# Interface edits in a minibinder against ribonuclease VapC

Target, the bacterial ribonuclease VapC: MTSNADRWACDTSVAIAALDPNHEAHLVCRRALVELRPALAGHAVFETYSVLTRLPVPLRLSAGQAESVLAMAFPDECWLDTIGTRDLRERLARLDIVGGSVYDALVGHAAATNHRALLTRDRRAERTYRSLDVEYRFLD

Starting design, a 76-residue minibinder: HIMTREEVIRLAARKAKKEAIAAGNTKEAQKWLLEIDALLTLFRYKNNNPGFKEDDDSDEADDKAEDKIVDEVLAE

Here is the predicted structure of the unmutated complex.
């Protein structure tokens, strides 16, 4: 029997694809949002907001519009608390996770500590997720 | 012609319903999807159509009208 997590999170790659009708992965990510109702994981909350306000016209949203869409599409978020944040900082050093990969670690660790499997479309982040033992599923 | 808010919401909701039915989504998922698509479509329409009437001070009344339209489309 294949056991799937009954609680899901997603990163920015999934969130943007689900909200951008021109994205090559739009339909699969949109279906995942509908079926799995994932929480937006940690740092991905702010990253998704930033991307929504920078999309090419006609998809670009104002600050208020980006907030409204995020609130509607992702009513659940999952975050590290203070203890989880310190744990991650120590693990980053042990695992030699540096530079931009730190932000992927914030996302992945937030999902893991909230007992959620992470939906992603970000091939570059997978190495970081594996290093942190994040349960993740790539949506293709 | 520039569509009214109601026309934009109704058009977006009908398109989303057709897609959700084709995808086999549950009725609960359909409502949620229609609400998101209506919101996104409305914002895009506002941003790209000078002359679209917007009344920010009546957002609560507009939210109730949007919910009613989505419910009407779901019932079709």
């Amino acid at each position: 029997m294949t056991s799937n997590a009954d609680r899901w999170a997603c990163d920015t790659s999934v969130a943007i694809a689900a909200l951008d009708p021109n994205h090559e992965a739009h339909l699969v990510c949109r279906r995942a949002l509908v079926e799995l109702r994932p929480a937006l994981a940690g740092h991905a909350v702010f990253e998704t907001y930033s991307v929504l306000t920078r999309l090419p016209v006609p998809l670009r949203l104002s600050a208020g519009q980006a907030e409204s869409v995020l609130a509607m599409a992702f009513p659940d978020e999952c975050w590290l608390d203070t203890i989880g944040t310190r744990d991650l900082r120590e693990r980053l050093a042990r695992l030699d996770i540096v530079g931009g990969s730190v932000y992927d670690a914030l996302v992945g660790h937030a999902a893991a500590t909230n007992h959620r499997a992470l939906l992603t479309r970000d091939r570059r982040a997978e190495r970081t997720y594996r290093s942190l033992d994040v349960e993740y599923r790539f949506l293709d | 012609h520039i569509m009214t808010r109601e026309e934009v919401i109704r058009l977006a909701a009908r398109k989303a319903k057709k897609e959700a039915i084709a995808a086999g989504n549950t009725k609960e998922a359909q409502k949620w999807l229609l609400e998101i698509d209506a919101l996104l479509t409305l914002f895009r329409y506002k941003n790209n159509n000078p002359g679209f009437k917007e009344d920010d001070d009546s957002d609560e009344a507009d939210d109730k009208a949007e919910d009613k339209i989505v419910d009407e489309v779901l019932a079709e």

The site on VapC spans a helical stretch from Arg30 to Glu35, another from Gly64 to Ala73, and loops carrying Pro21, Arg37 and Pro58 to Leu61. The binder lays its second helix across this surface, while its first helix and the connecting loop reach target Arg30, Arg31 and Val34. All structures and binding effects described here are computed predictions, not measurements.

## 1. W32R

Binder Trp32, in the second helix, rests against target Leu33, Val34, Arg37 and Ala73 and hydrogen-bonds to the Met72 backbone. Replacing it with arginine is predicted to diminish binding relative to the start. The variant has no reliable pose, but a positive charge beside target Arg37 may be unfavorable.

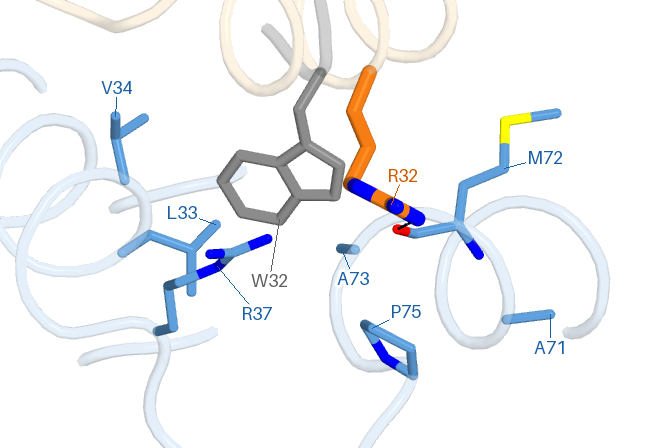
W32R near target Val34, Arg37 and Met72, with the old side chain gray, the new one orange and target residues blue. Dashes in these pictures mark polar contacts in a single prediction; the text goes by what most predictions agree on, which may be fewer bonds.

## 2. L33E

Glutamate replaces binder Leu33, a second-helix residue lying against target Arg30 and Val34. The design ranks far lower than the start and cannot be placed with confidence. Burying a carboxylate against Val34 probably costs more than any pairing with Arg30 returns.

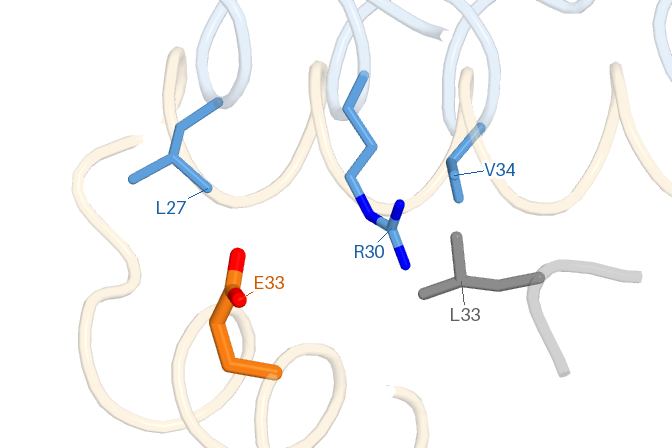
L33E, overlaid on the earlier pose, with target Leu27, Arg30 and Val34.

## 3. F43Q

Farther along the helix, binder Phe43 covers target Leu61, Gln65, Ser68 and Val69. With glutamine in its place, the modelled interface deteriorates. The new contacts are uncertain, though a flexible amide is likely a poor substitute for a broad nonpolar ring.

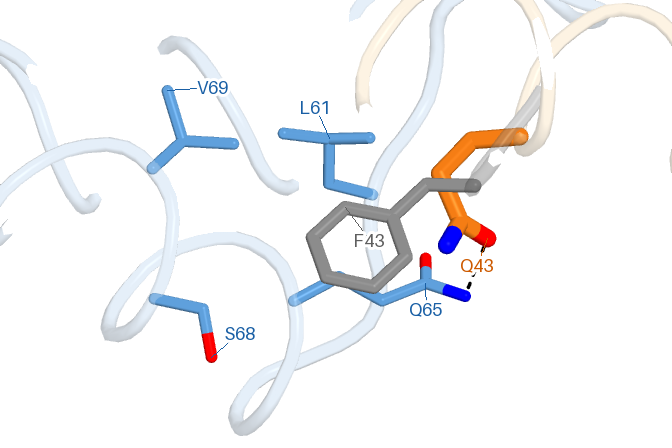
F43Q with target Leu61, Gln65, Ser68 and Val69.

## 4. R44K

Binder Arg44, in the second helix, hydrogen-bonds to the backbone of target Leu19 and contacts Pro21 and Leu59. The predicted effect of lysine here is negative. Lys44 only grazes target Pro58 and Leu59, which suggests that charge alone cannot replace arginine's reach and hydrogen bonding.

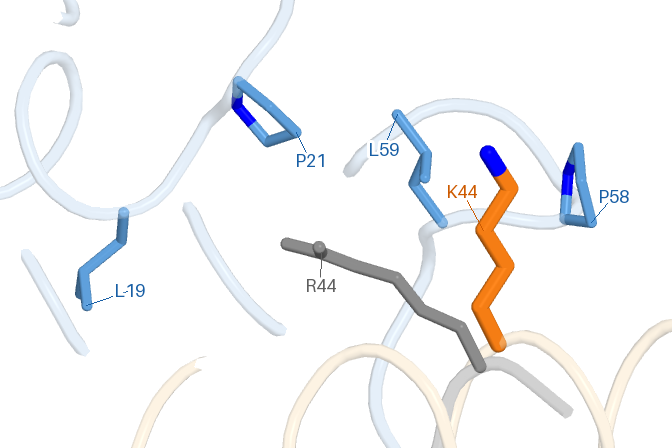
R44K beside target Leu19, Pro21, Pro58 and Leu59.

## 5. N47W

Late in the second helix, binder Asn47 forms hydrogen bonds with target Gln65 and the Arg60 backbone. Tryptophan is predicted to be strongly deleterious, and no dependable pose emerges. The bulky indole probably cannot reproduce the bonds of a small amide that is both donor and acceptor.

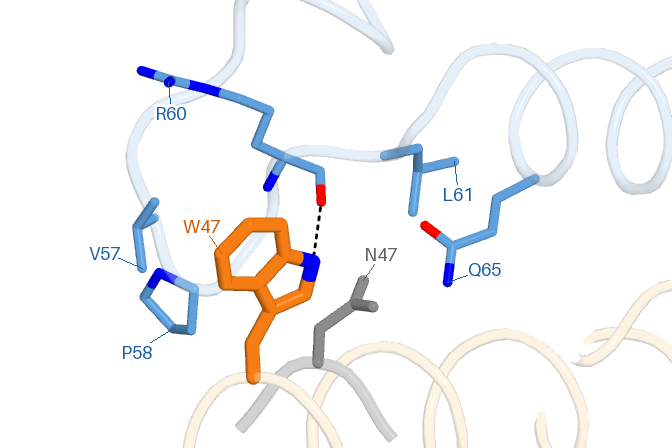
N47W near target Pro58, Arg60 and Gln65.

## 6. D67K

This edit reverses the charge of binder Asp67, a third-helix residue with no steady target contact. The design ranks higher than the start, and D67K is carried forward. Lys67 only brushes target Met72, too little to explain the gain, though a change in overall electrostatics may contribute.

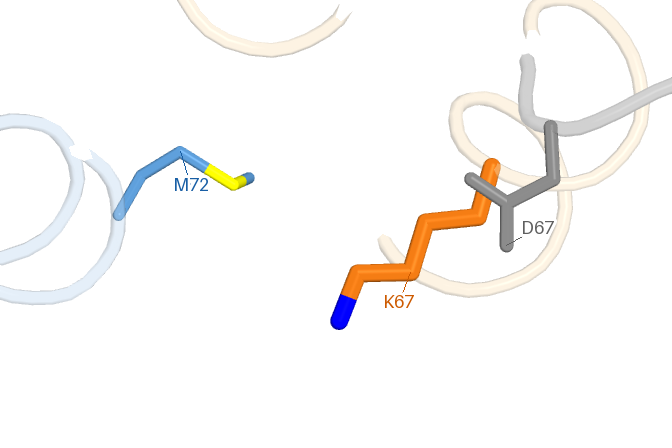
D67K with target Met72.

## 7. E35F

Phenylalanine replaces binder Glu35, which leans on target Met72 from the second helix. Against the best design so far, which now carries D67K, the modelled interface deteriorates sharply. Aromatic rings often pair well with methionine, and without a trustworthy pose the loss remains unexplained.

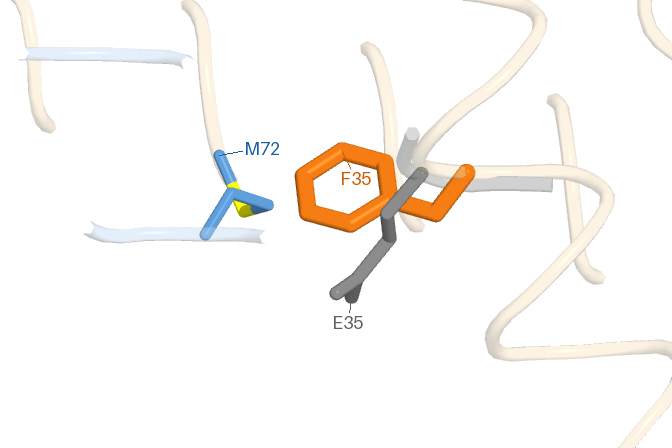
E35F beside target Met72.

## 8. F43H

Histidine takes the place of binder Phe43 over target Leu61, Gln65, Ser68 and Val69. The edit is predicted to diminish binding greatly and leaves the binder's placement uncertain. Together with the glutamine result, this suggests that the patch needs a hydrophobic partner, which a smaller, polar ring does not supply.

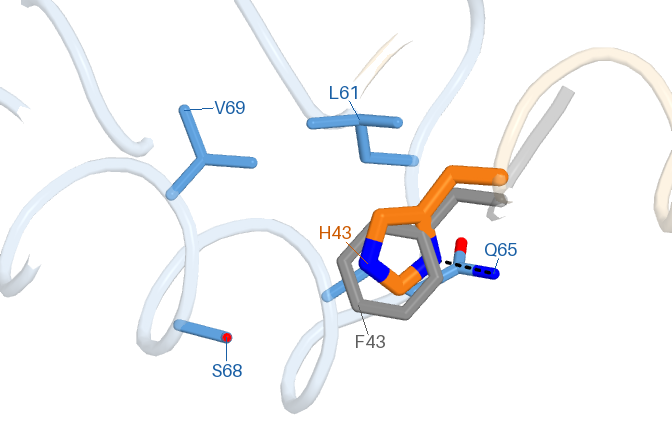
F43H among target Leu61, Gln65, Ser68 and Val69.

## 9. R44F

In the best design so far, binder Arg44 makes only light contact with target Pro21, Pro58 and Leu59. The phenylalanine variant ranks lower. Phe44 settles against target Leu59 and Leu61, and binder Asn48 gains a hydrogen bond to the target Pro58 backbone, so the contacts do not account for the drop. Losing a polar tip may matter, although the arginine shows no hydrogen bond in this background.

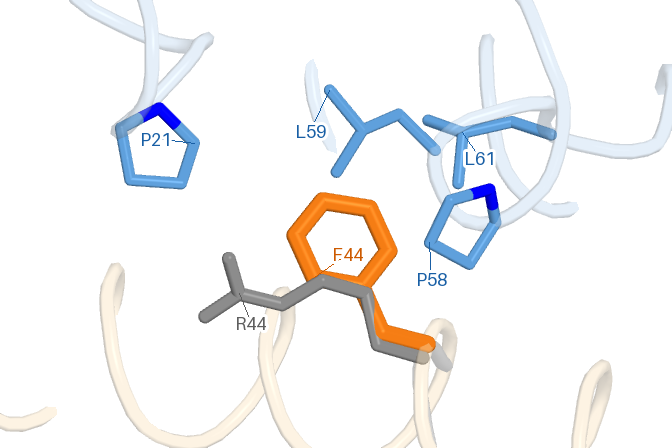
R44F with target Pro21, Pro58, Leu59 and Leu61.

## 10. N25M

Binder Asn25, in the loop between the first two helices, just reaches target Val34. Methionine is predicted to boost binding greatly, and N25M joins D67K in the best design so far.

Met25 lies against target Arg31 and Val34, and binder Ala29 now meets Val34 too. Two first-helix contacts seen at the start return: the salt bridge from Glu19 to target Arg30 and the hydrogen bond from the Ala23 backbone to target Arg31. Binder Trp32, meanwhile, loses contact with target Leu33 and Ala73. The longer, nonpolar side chain probably seats this end of the binder by covering the valine and the aliphatic stem of Arg31.

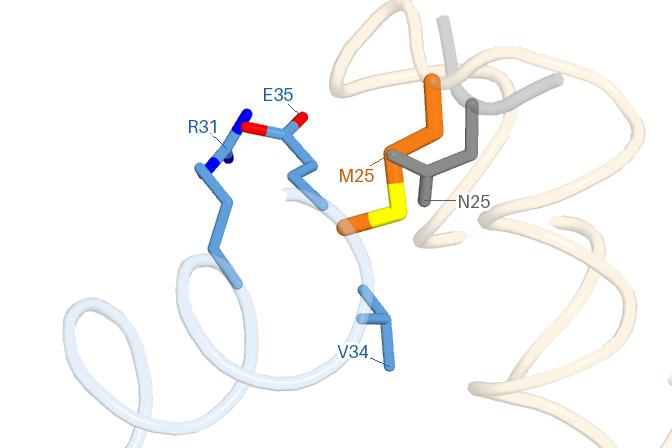
N25M beside target Arg31, Val34 and Glu35.

## 11. L40F

Phenylalanine replaces binder Leu40, which meets target Leu19 and Val69 from the middle of the second helix. The predicted effect is strongly negative. No reliable pose is available, but the space may suit leucine and be too tight for a larger, rigid ring.

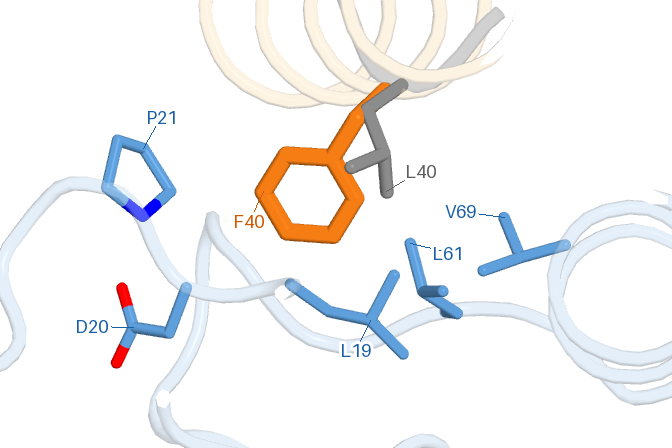
L40F near target Leu19, Leu61 and Val69.

## 12. W32D

Binder Trp32 now contacts target Val34 and Arg37. Changing it to aspartate is predicted to be about neutral, and the edit is not kept. Asp32 touches both residues and adds a salt bridge to Arg37. The indole appears dispensable in this background, while the ion pair may only repay the cost of desolvating the carboxylate.

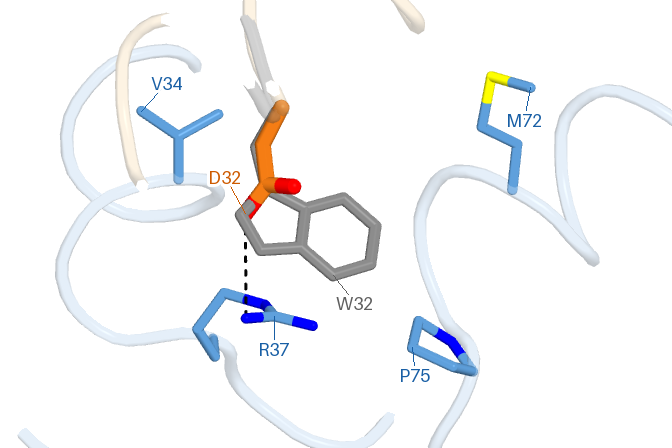
W32D with target Val34, Arg37 and Met72.

## 13. A29D

Aspartate replaces binder Ala29, which sits on target Val34 early in the second helix. This design ranks lower than the best so far. Asp29 keeps that contact and forms a salt bridge with target Arg37, while binder Trp32 gains contact with target Met72 and Ala73. However, Asp29 also presses against target Glu35, and repulsion between the two acids plausibly outweighs these additions.

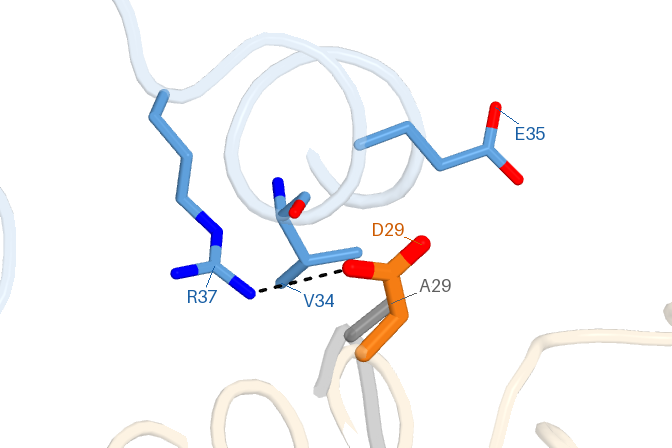
A29D beside target Val34, Glu35 and Arg37.

## 14. R44Y

Binder Arg44 at this stage hydrogen-bonds to the backbones of target Leu19 and Leu59 and rests on Leu59. With tyrosine, the ranking is essentially unchanged, so arginine stays. Tyr44 retains the Leu19 bond and contacts target Pro21, Leu59 and Leu61. Neither lysine nor phenylalanine makes that bond, which suggests a preference for a large side chain able to donate to this backbone.

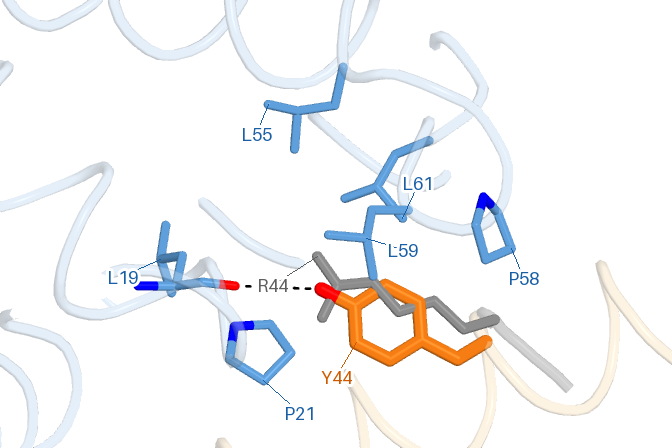
R44Y with target Leu19, Pro21, Leu59 and Leu61.

## 15. F43H

Histidine again replaces binder Phe43, now with Met25 present and the phenyl ring on target Gln65, Ser68 and Val69. The design ranks far lower and has no well-defined pose. Better packing at the binder's loop apparently cannot compensate for a polar ring here.

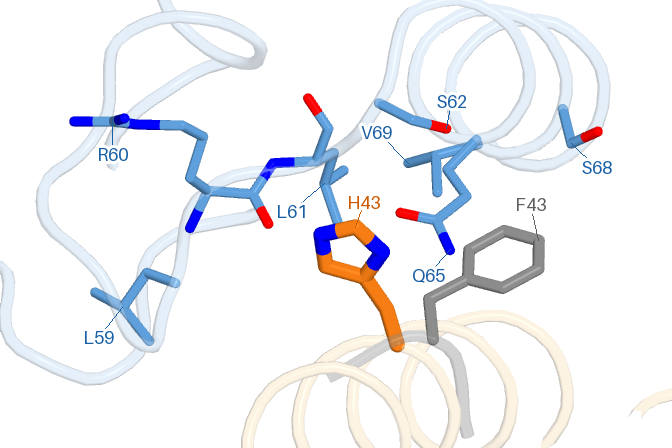
F43H, overlaid on the earlier pose, near target Leu61, Gln65, Ser68 and Val69.

## 16. L39Y

Binder Leu39, in the second helix, nestles among target Ser68, Val69 and Met72. Tyrosine is predicted to be highly deleterious. Tyr39 keeps only the Met72 contact, probably because its long, flat ring cannot fit where the branched leucine does.

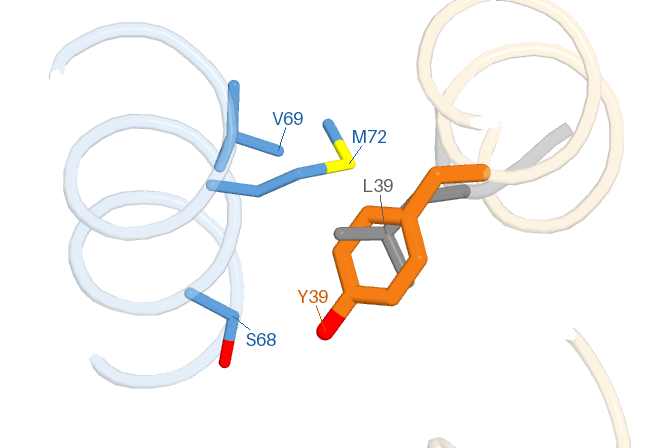
L39Y with target Ser68, Val69 and Met72.

## 17. L39E

The same binder leucine, against target Ser68, Val69 and Met72, becomes glutamate. The modelled interface deteriorates severely, and the new contacts cannot be assigned. A charge is likely costly on this largely nonpolar patch, so the position appears sensitive to both shape and polarity.

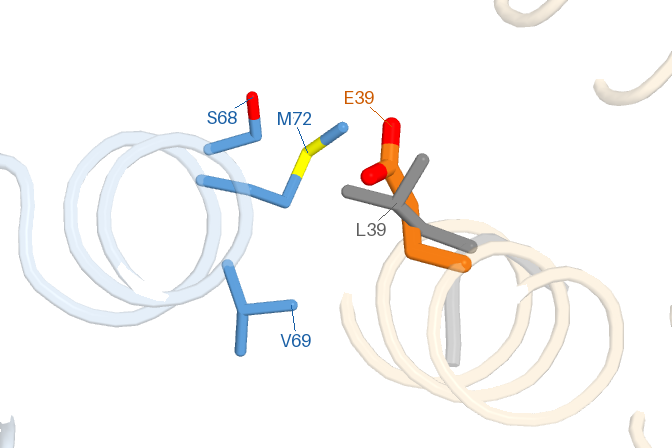
L39E, overlaid on the earlier pose, beside target Ser68, Val69 and Met72.

## 18. W32A

Alanine replaces binder Trp32, removing the ring that contacts target Val34 and Arg37. The edit is predicted to be beneficial and is carried forward. Ala32 touches only Val34, so added contact does not explain the gain. With Met25 holding this region, a small, helix-favoring residue may seat more easily than tryptophan, while avoiding the charge of aspartate or arginine.

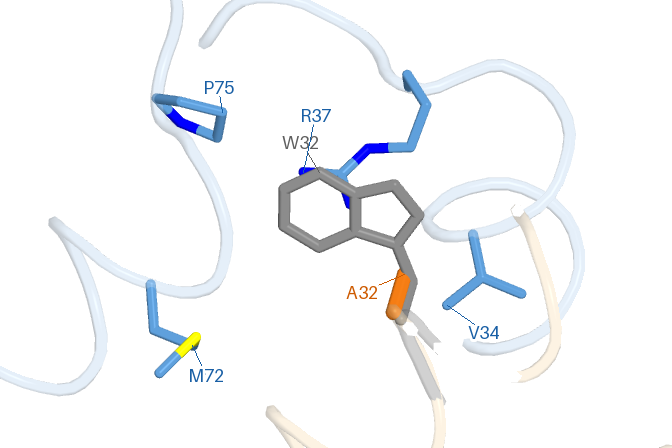
W32A near target Val34, Arg37 and Met72.

## 19. L33T

Threonine replaces binder Leu33, which still lies against target Arg30 and Val34. The predicted effect is negative, and leucine is retained. Thr33 hydrogen-bonds to Arg30, and binder Ile36 and Phe43 gain contacts with target Arg30 and Leu61, respectively. However, binder Glu19 loses its salt bridge to Arg30, Met25 leaves target Arg31, and Ala29 leaves target Glu35. As with glutamate, a polar residue seems unable to replace leucine's packing, which may also position the neighboring contacts.

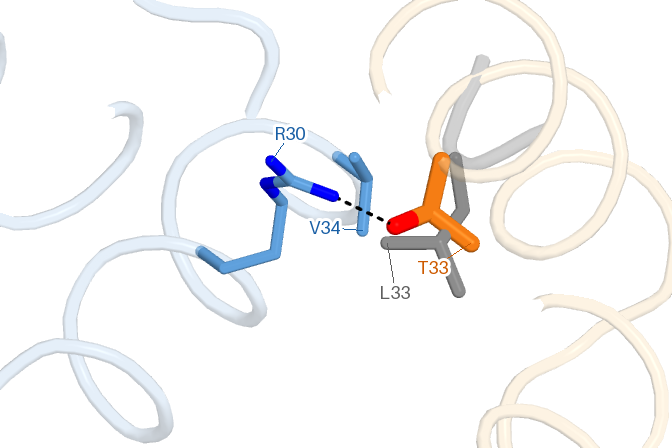
L33T with target Arg30 and Val34.

## The final design and what VapC favors

The best design overall combines D67K, N25M and W32A. It ranks far higher than the start, and its interface is predicted with confidence.

Final sequence: HIMTREEVIRLAARKAKKEAIAAGMTKEAQKALLEIDALLTLFRYKNNNPGFKEDDDSDEADDKAEKKIVDEVLAE

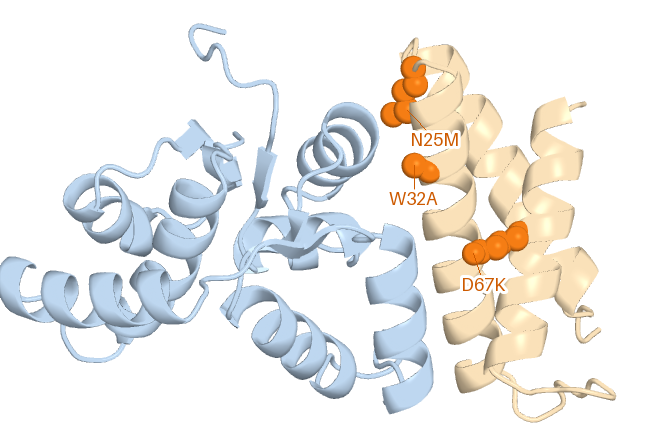
The final complex, with the target pale blue, the binder pale orange and the side chains changed by N25M, W32A and D67K as orange spheres.

The predictions favor a closely fitted hydrophobic face on the binder's second helix: Leu33 on target Arg30 and Val34, and Leu39, Leu40 and Phe43 around target Val69. Binder Ile36, which is not varied, lies between them on target Leu33 and Ala73. Around target Val34, the preferred combination is a long nonpolar side chain at binder position 25 with alanines at 29 and 32.

Polar contacts frame this face in the model. Binder Glu19 and Asp37 pair with target Arg30 at one end, while Arg44, Asn47 and Asn48 bond to the target backbone at the other. Position 44 accepts arginine or tyrosine, and position 47 favors its small amide over tryptophan. Near target Met72, the binder ranks higher with lysine than aspartate at 67, and with glutamate than phenylalanine at 35, for reasons that remain unclear.

The predictions argue against polar residues at binder positions 33, 39 and 43, aromatic rings at 39 and 40, and like charges beside target Glu35 or Arg37. They favor preserving the nonpolar fit over adding a salt bridge or hydrogen bond at its expense.